The target was an Impact N-terminal domain-containing protein from Campylobacterales, possibly a single domain of it. Its site consisted of two loops bearing lysine and glycine, together with the start of a helix.

Target sequence: MKYVQKEFSSVFEEKKSKFHAFLAPYSQFNEVMKRLKEEHPKARHFVYAYRYLNEFDQIIENSSDDGEPKGTSGKPCLNVMAGNELINTFVIVVRYFGGVKLGTGGLVRAYSDAVNSVINISKLQTYEKLEQRKLTCEYTDLSKLEYLISNQNINILNKEFDINIKLYLESTKEDFEIFEKDLPLNTKLEIKL

Starting minibinder, 88 residues: PDVSGMSEEEIEALKDRAQSEMLRLMLQLDALRRRLEEEGDESAREEIMETAYRIVDLLEEYPQFLSAMFELDDEEEEILEEARRRRQ

This is the structural model for those sequences.
């Protein structure tokens, strides 16, 4: 899955109609929509689509034609986003009619192309959900555990040396599951946060 | 069709099906027009008119769901008008 870290914009033109596309982090959706409505007071349609991860790691999707013919704009935008595996991201497309009607098929293609165009000039980041876990071990196990960690995709954030040792680790859930299989019997890996 | 006696969910489902079928037919018409224009496929002419008849039939069956929902280019308007004339 991929996402953007800031707003990107582009203009796609077809038969003199202009499609202004804005791609940005989902967290900015309401602010950008408000700004665009102020900047484009004569625009009649603010077509949008978004995909984000909720607190349960489920993908939430939505789209709107915003008064364009049903199915011709919002869903085409969403389909392009889904095909690029975008999450935590929205697109808004503002169309200015250029005097030449595109037809229904032409409209679907133009919205899809507008979204592809803004994605093509954007910078996509790979999404990785990182978790923090605490590993409690005895002093006699520390060297072995540090060796195992160094051979795997796990980051040590902090070490606490008390009666026993606490290692604060960060990695993906999948990498922790692999790591857990190799742990000595007297260690305890706990979810932190 | 008469939607009296249908639930709100049933009416919305019928509207969604009608609008989806209309979109499908309009995209089919567009594809056929591109086959004729770009590939010179003359067999598309008959398929265009057949598709246009189906579009006109659907518009007449569900005018309250469909009548305001299309962007037609000039050629599409001519094709549908011709289909209406031939149906008389």
């Amino acid at each position: 899955m991929k996402y953007v870290q800031k707003e990107f914009s582009s203009v796609f033109e077809e038969k003199k109609s202009k499609f202004h596309a804005f791609l940005a982090p989902y967290s900015q959706f309401n602010e950008v929509m408000k700004r665009l409505k102020e900047e484009h007071p004569k625009a009649r349609h603010f077509v949008y689509a978004y995909r984000y991860l909720n607190e349960f790691d489920q993908i939430i999707e939505n789209s709107s034609d915003d008064g364009e013919p049903k199915g011709t704009s919002g869903k085409p935008c969403l389909n392009v986003m889904a095909g690029n595996e975008l999450i935590n991201t929205f697109v808004i497309v503002v169309r200015y009619f250029g005097g030449v009607k595109l037809g229904t098929g032409g409209l679907v293609r133009a919205y899809s192309d507008a979204v592809n165009s803004v994605i093509n000039i954007s910078k996509l980041q790979t999404y990785e959900k990182l978790e923090q876990r605490k590993l409690t071990c005895e002093y006699t196990d520390l060297s072995k555990l540090e060796y195992l960690i160094s051979n795997q995709n796990i980051n040590i954030l902090n070490k606490e040396f008390d009666i026993n040792i606490k290692l604060y680790l960060e990695s993906t859930k999948e990498d922790f599951e692999i790591f857990e299989k190799d742990l000595p019997l007297n260690t305890k890996l706990e979810i932190k946060l | 069709p008469d939607v009296s006696g249908m639930s709100e969910e049933e009416i919305e489902a019928l509207k969604d099906r009608a609008q989806s079928e209309m979109l499908r037919l309009m995209l089919q018409l567009d594809a056929l027009r591109r086959r004729l224009e770009e590939e010179g496929d003359e067999s598309a002419r008959e398929e265009i008119m057949e598709t246009a008849y189906r579009i006109v039939d659907l518009l007449e069956e569900y005018p309250q769901f469909l009548s305001a929902m299309f962007e037609l280019d000039d050629e599409e308007e001519e094709i549908l008008e011709e289909a209406r004339r031939r149906r008389q």

The binder's first helix ran from target Lys70 past Gly71 and Thr104 to Arg109, while a binder loop and the third helix lay near target Lys101. Below, residues are the binder's unless assigned to the target, and the parent is the best design so far. All structures and binding changes were computed, not measured.

## Round 1: Asp30Glu and Met69Phe

With Asp30Glu and Met69Phe, the parent was predicted to remain the better binder. Glu30 kept the salt bridge to target Arg109, and loop residue 69 still only grazed target Pro69. Phe70 and Glu71 gained packing, while Arg34 lost its packing against target Arg109. These shifts did not clearly explain the decline.

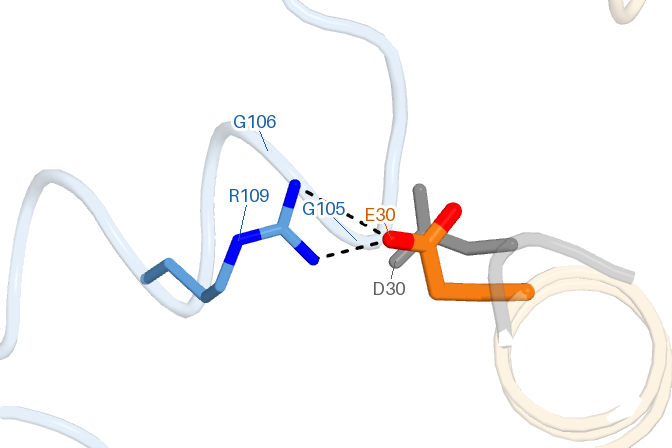
Asp30Glu is shown with the old side chain in gray, the new one in orange, and target Gly105, Gly106 and Arg109 in blue. In every panel, a dashed line is a polar contact in that particular model; a bond that most other predictions lack is treated as absent in the text.

## Round 2: Leu23Ala and Asp73Glu

Leu23Ala with Asp73Glu was expected to compromise binding severely. Leu23 had rested on target Gly71, and Asp73 on target Gly103, but the variant could not be placed reliably. Alanine may have left a gap beneath the first helix, though either mutation could have been responsible.

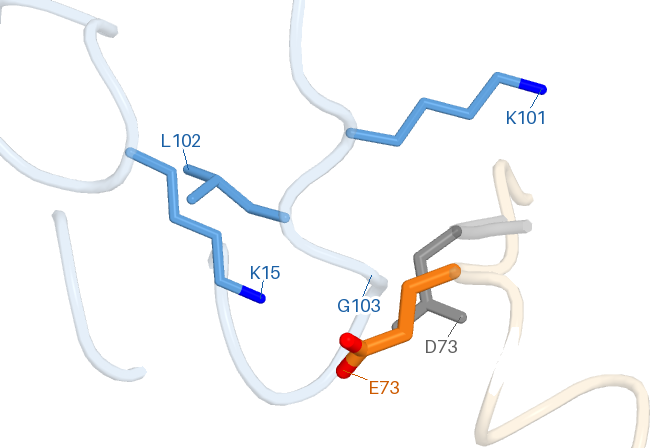
Asp73Glu is shown beside target Lys101, Leu102 and Gly103.

## Round 3: Asp16Glu and Asp30Glu

Compared with the parent, Asp16Glu plus Asp30Glu was predicted to reduce affinity. Both first-helix acids kept their salt bridges, residue 16 to target Lys70 and residue 30 to target Arg109. The contacts therefore offered no explanation, although longer, more flexible side chains may cost more to hold in place.

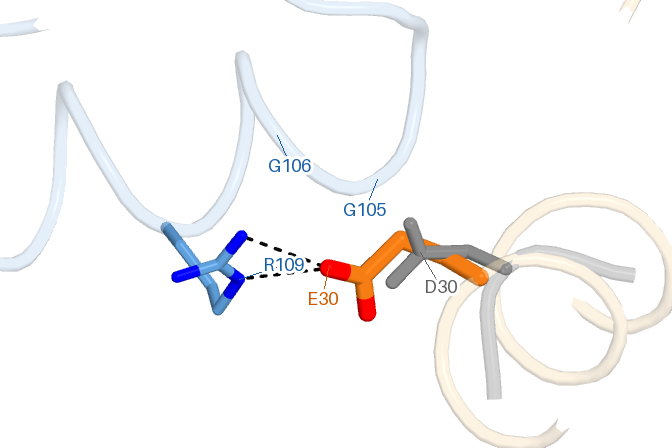
Asp30Glu is shown with target Gly105, Gly106 and Arg109.

## Round 4: Gln19Glu and Asp30Gln

When Gln19Glu and Asp30Gln were applied, modelled binding weakened sharply. Gln19 had hydrogen-bonded to target Lys70, and Asp30 had paired with target Arg109. A neutral glutamine cannot supply that charge pair, but without a dependable bound structure the cause stayed uncertain.

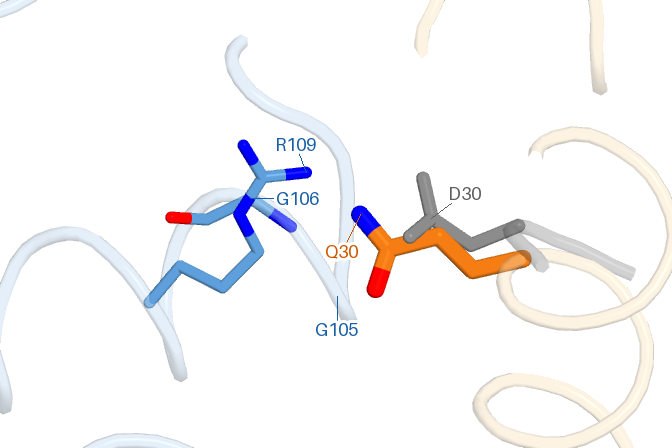
Asp30Gln is shown near target Gly105, Gly106 and Arg109.

## Round 5: Leu27Arg and Asp30Arg

Leu27Arg with Asp30Arg left the parent as by far the better predicted binder. No convincing complex emerged. Leu27 had skimmed the start of the target helix and Asp30 had bridged to target Arg109, so two bulky cations here plausibly brought crowding and repulsion.

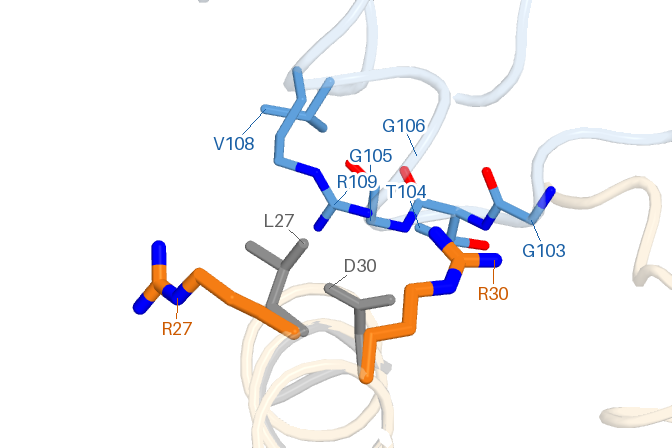
Leu27Arg and Asp30Arg are overlaid on the parent's pose, near target Thr104, Gly105, Val108 and Arg109.

## Round 6: Phe70Met and Glu77Lys

Phe70Met and Glu77Lys together were expected to impair binding. Met70, like the phenylalanine, only brushed target Pro69 and Thr104. Reversing the charge at 77, in the third helix, removed the salt bridge to target Lys101, which seemed the likelier cause.

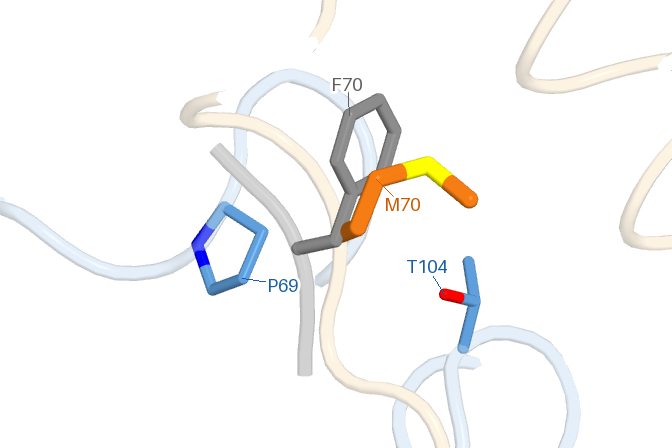
Phe70Met is shown with target Pro69 and Thr104.

## Round 7: Leu27Phe

Leu27Phe alone was predicted to reduce affinity greatly. Leucine had made glancing contact with target Thr104, Gly105 and Val108, whereas the ring packed against that valine. The added contact did not account for the loss; perhaps the ring was too bulky to let the first helix seat properly.

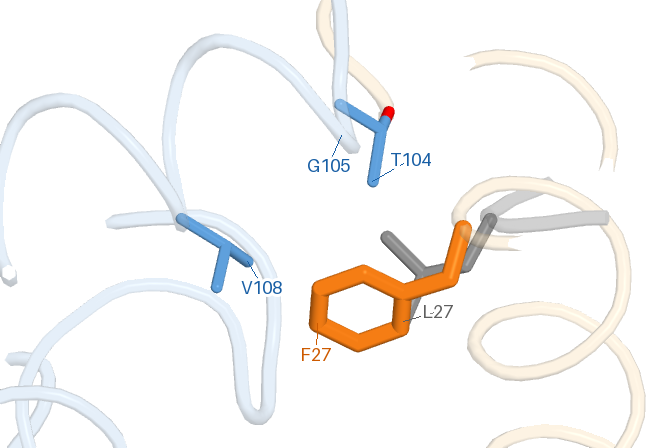
Leu27Phe is shown beside target Thr104, Gly105 and Val108.

## Round 8: Leu23Thr and Asp30His

With Leu23Thr and Asp30His in place, computed binding weakened. Thr23 kept contact with target Gly71 and added packing and a hydrogen bond to the backbone at target Lys70. His30 stayed against target Gly105 but gave up the bridge to target Arg109, and Glu71 lost a hydrogen bond to target Thr104. Those losses apparently outweighed the gains, which included extra packing by Phe70 and Glu71.

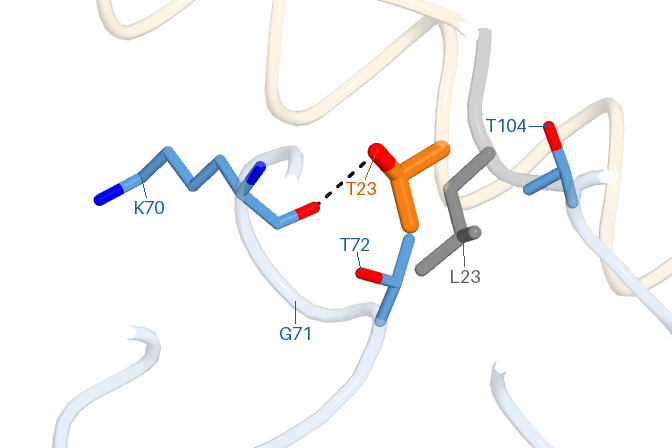
Leu23Thr is shown with target Lys70, Gly71, Thr72 and Thr104.

## Round 9: Ser20Asp and Met69Glu

Ser20Asp with Met69Glu was predicted to outperform the parent, still the starting design, and both were carried forward. Ser20 had made no lasting contact, but Asp20 joined Asp16, a helical turn away, in pairing with target Lys70. Glu69 stayed at the fringe of target Pro69 and Lys70, and Glu71 gained packing on target Leu107. The new salt bridge was the most plausible contributor, though neither mutation was tested alone.

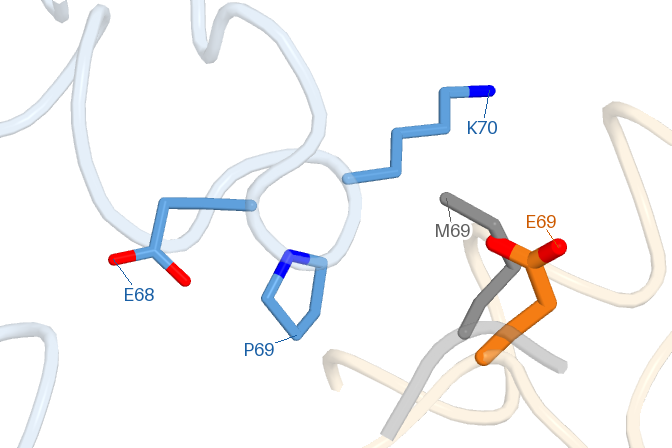
Met69Glu is shown near target Glu68, Pro69 and Lys70.

## Round 10: Glu71Tyr

Glu71Tyr was expected to improve binding, and the variant became the parent. The loop glutamate had bridged to target Arg95 and contacted target Lys101, Leu102, Gly103 and Leu107. Tyrosine exchanged all that for packing on target Pro69, while its backbone kept the hydrogen bonds to target Thr104.

Nearby, Phe70 settled against target Glu68 and Pro69, and Asp74 formed a salt bridge with target Lys101. The benefit may thus have come from a better fit of the whole segment.

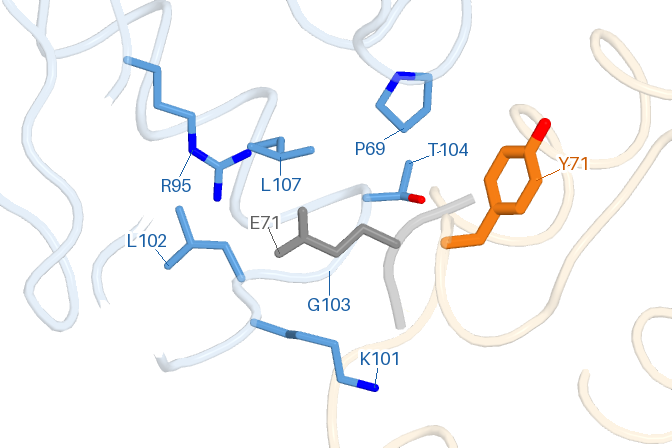
Glu71Tyr is shown among target Pro69, Arg95, Lys101 and Thr104.

## Round 11: Gln19Leu and Asp73Ser

Relative to the new parent, Gln19Leu plus Asp73Ser was predicted to lower affinity steeply. Locally little changed: residue 19 still lay against target Lys70, and residue 73 still skirted target Lys101 through Gly103. However, Phe70 lost its packing on target Glu68, and Asp74 its bridge to target Lys101, suggesting an indirect effect on how the loop sat.

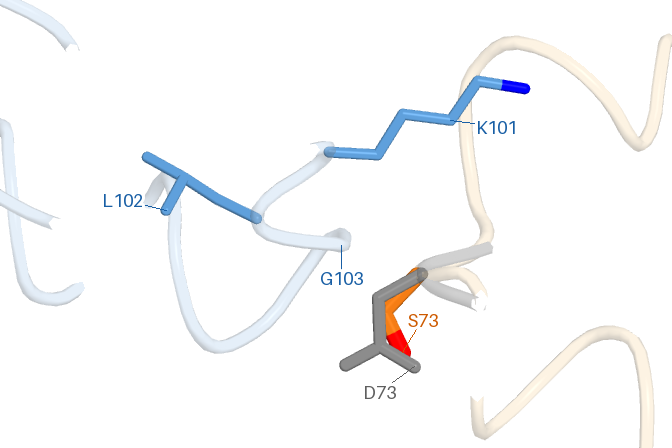
Asp73Ser is shown beside target Lys101, Leu102 and Gly103.

## Round 12: Asp30Ser and Asp73Arg

When Asp30Ser and Asp73Arg were introduced, modelled binding became much weaker, and the binder's placement was uncertain. Together they removed the acidic partner of target Arg109 and put a positive charge near target Lys101. Both changes probably suited this basic surface poorly.

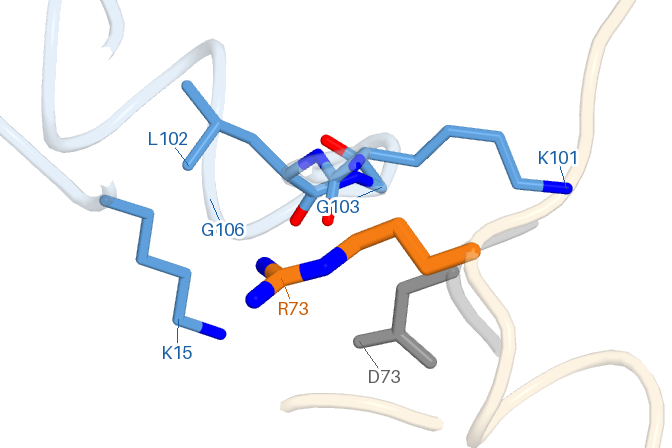
Asp73Arg is overlaid on the parent's pose, with target Lys15, Lys101, Leu102 and Gly103.

## Round 13: Arg34Leu and Asp73Tyr

Against Arg34Leu with Asp73Tyr, the parent was predicted to be much the better binder. Arg34 had packed against target Arg109 despite their like charges. Leucine would remove that repulsion, yet the variant gave no trustworthy complex. Lost arginine packing, or a ring replacing the small acid at 73, could have been the cause.

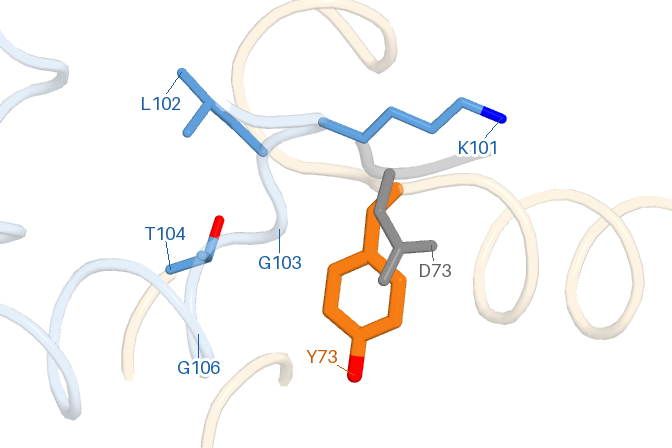
Asp73Tyr is shown near target Lys101, Leu102, Gly103 and Thr104.

## Round 14: Leu27Phe and Asp74His

Leu27Phe with Asp74His was expected to damage binding badly. Leu27 by now rested on target Thr104, and the ring reached target Val108 as well. His74 lost the bridge to target Lys101, while Arg34 and Phe70 lost packing on target Arg109 and Glu68, respectively. Leu27Phe had been costly alone, so it probably contributed again.

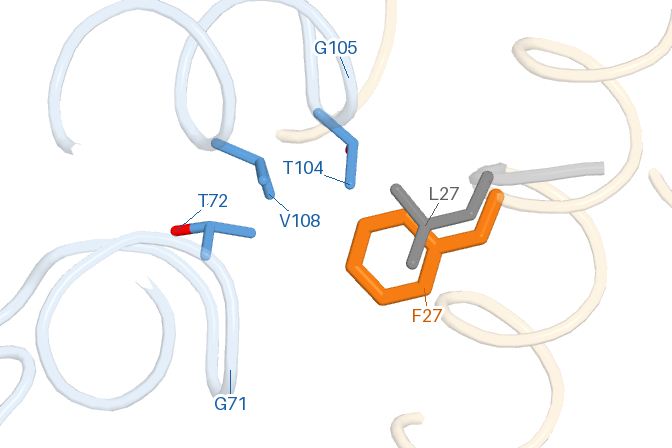
Leu27Phe is shown with target Gly71, Thr72, Thr104, Gly105 and Val108.

## Round 15: Leu23Phe and Phe70Asp

Leu23Phe with Phe70Asp was predicted to enhance affinity over the parent, and both were kept. Where leucine had packed only on target Gly71, Phe23 also covered target Thr72, Thr104 and Val108. Asp70 gave up the former ring's packing and merely grazed target Pro69, and Arg34 no longer packed on target Arg109. Glycine leaves room for a broad ring, and filling that space plausibly outweighed the losses, though the mutations were not separated.

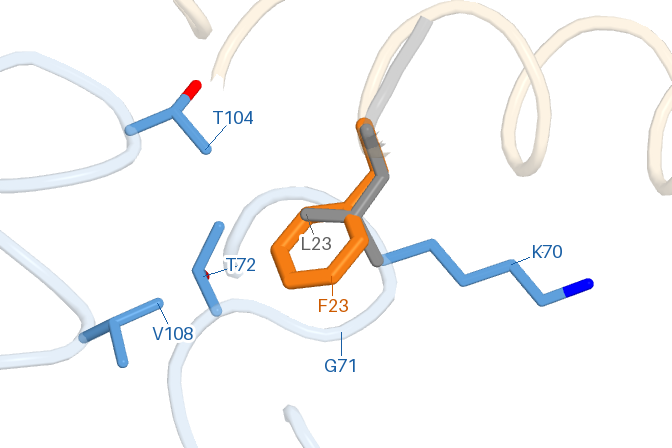
Leu23Phe is shown among target Gly71, Thr72, Thor104 and Val108.

## The final design

The best design carried Ser20Asp, Leu23Phe, Met69Glu, Phe70Asp and Glu71Tyr. It was predicted to bind far better than the start, with a confidently modelled interface.

Final sequence: PDVSGMSEEEIEALKDRAQDEMFRLMLQLDALRRRLEEEGDESAREEIMETAYRIVDLLEEYPQFLSAEDYLDDEEEEILEEARRRRQ

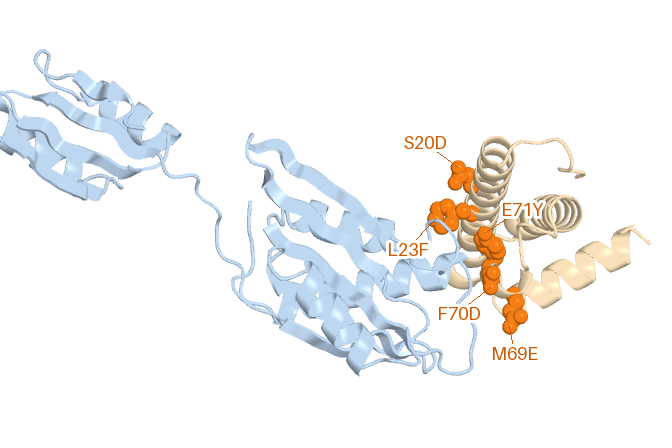
The final complex is shown with the target in pale blue, the binder in pale orange, and side chains changed from the start as orange spheres.

## What this target wants

The predictions favored acids facing the target's basic residues: Asp16 and Asp20 at target Lys70, Asp30 at target Arg109, and Asp74 and Glu77 at target Lys101. Between them, they favored aromatic rings at 23, spanning target Gly71 and Val108, and at 71, lying on target Pro69 with the backbone hydrogen-bonded to target Thr104. Gln19 and Met26 supplied further packing on target Lys70 and Thr104, respectively.

They disfavored phenylalanine at 27, even though it added contact, and variants that placed new positive charges near the site. Every variant replacing Asp30 or Asp73 also fared worse, even with glutamate. Those mutations always came with another, so keeping both aspartates is a cautious inference.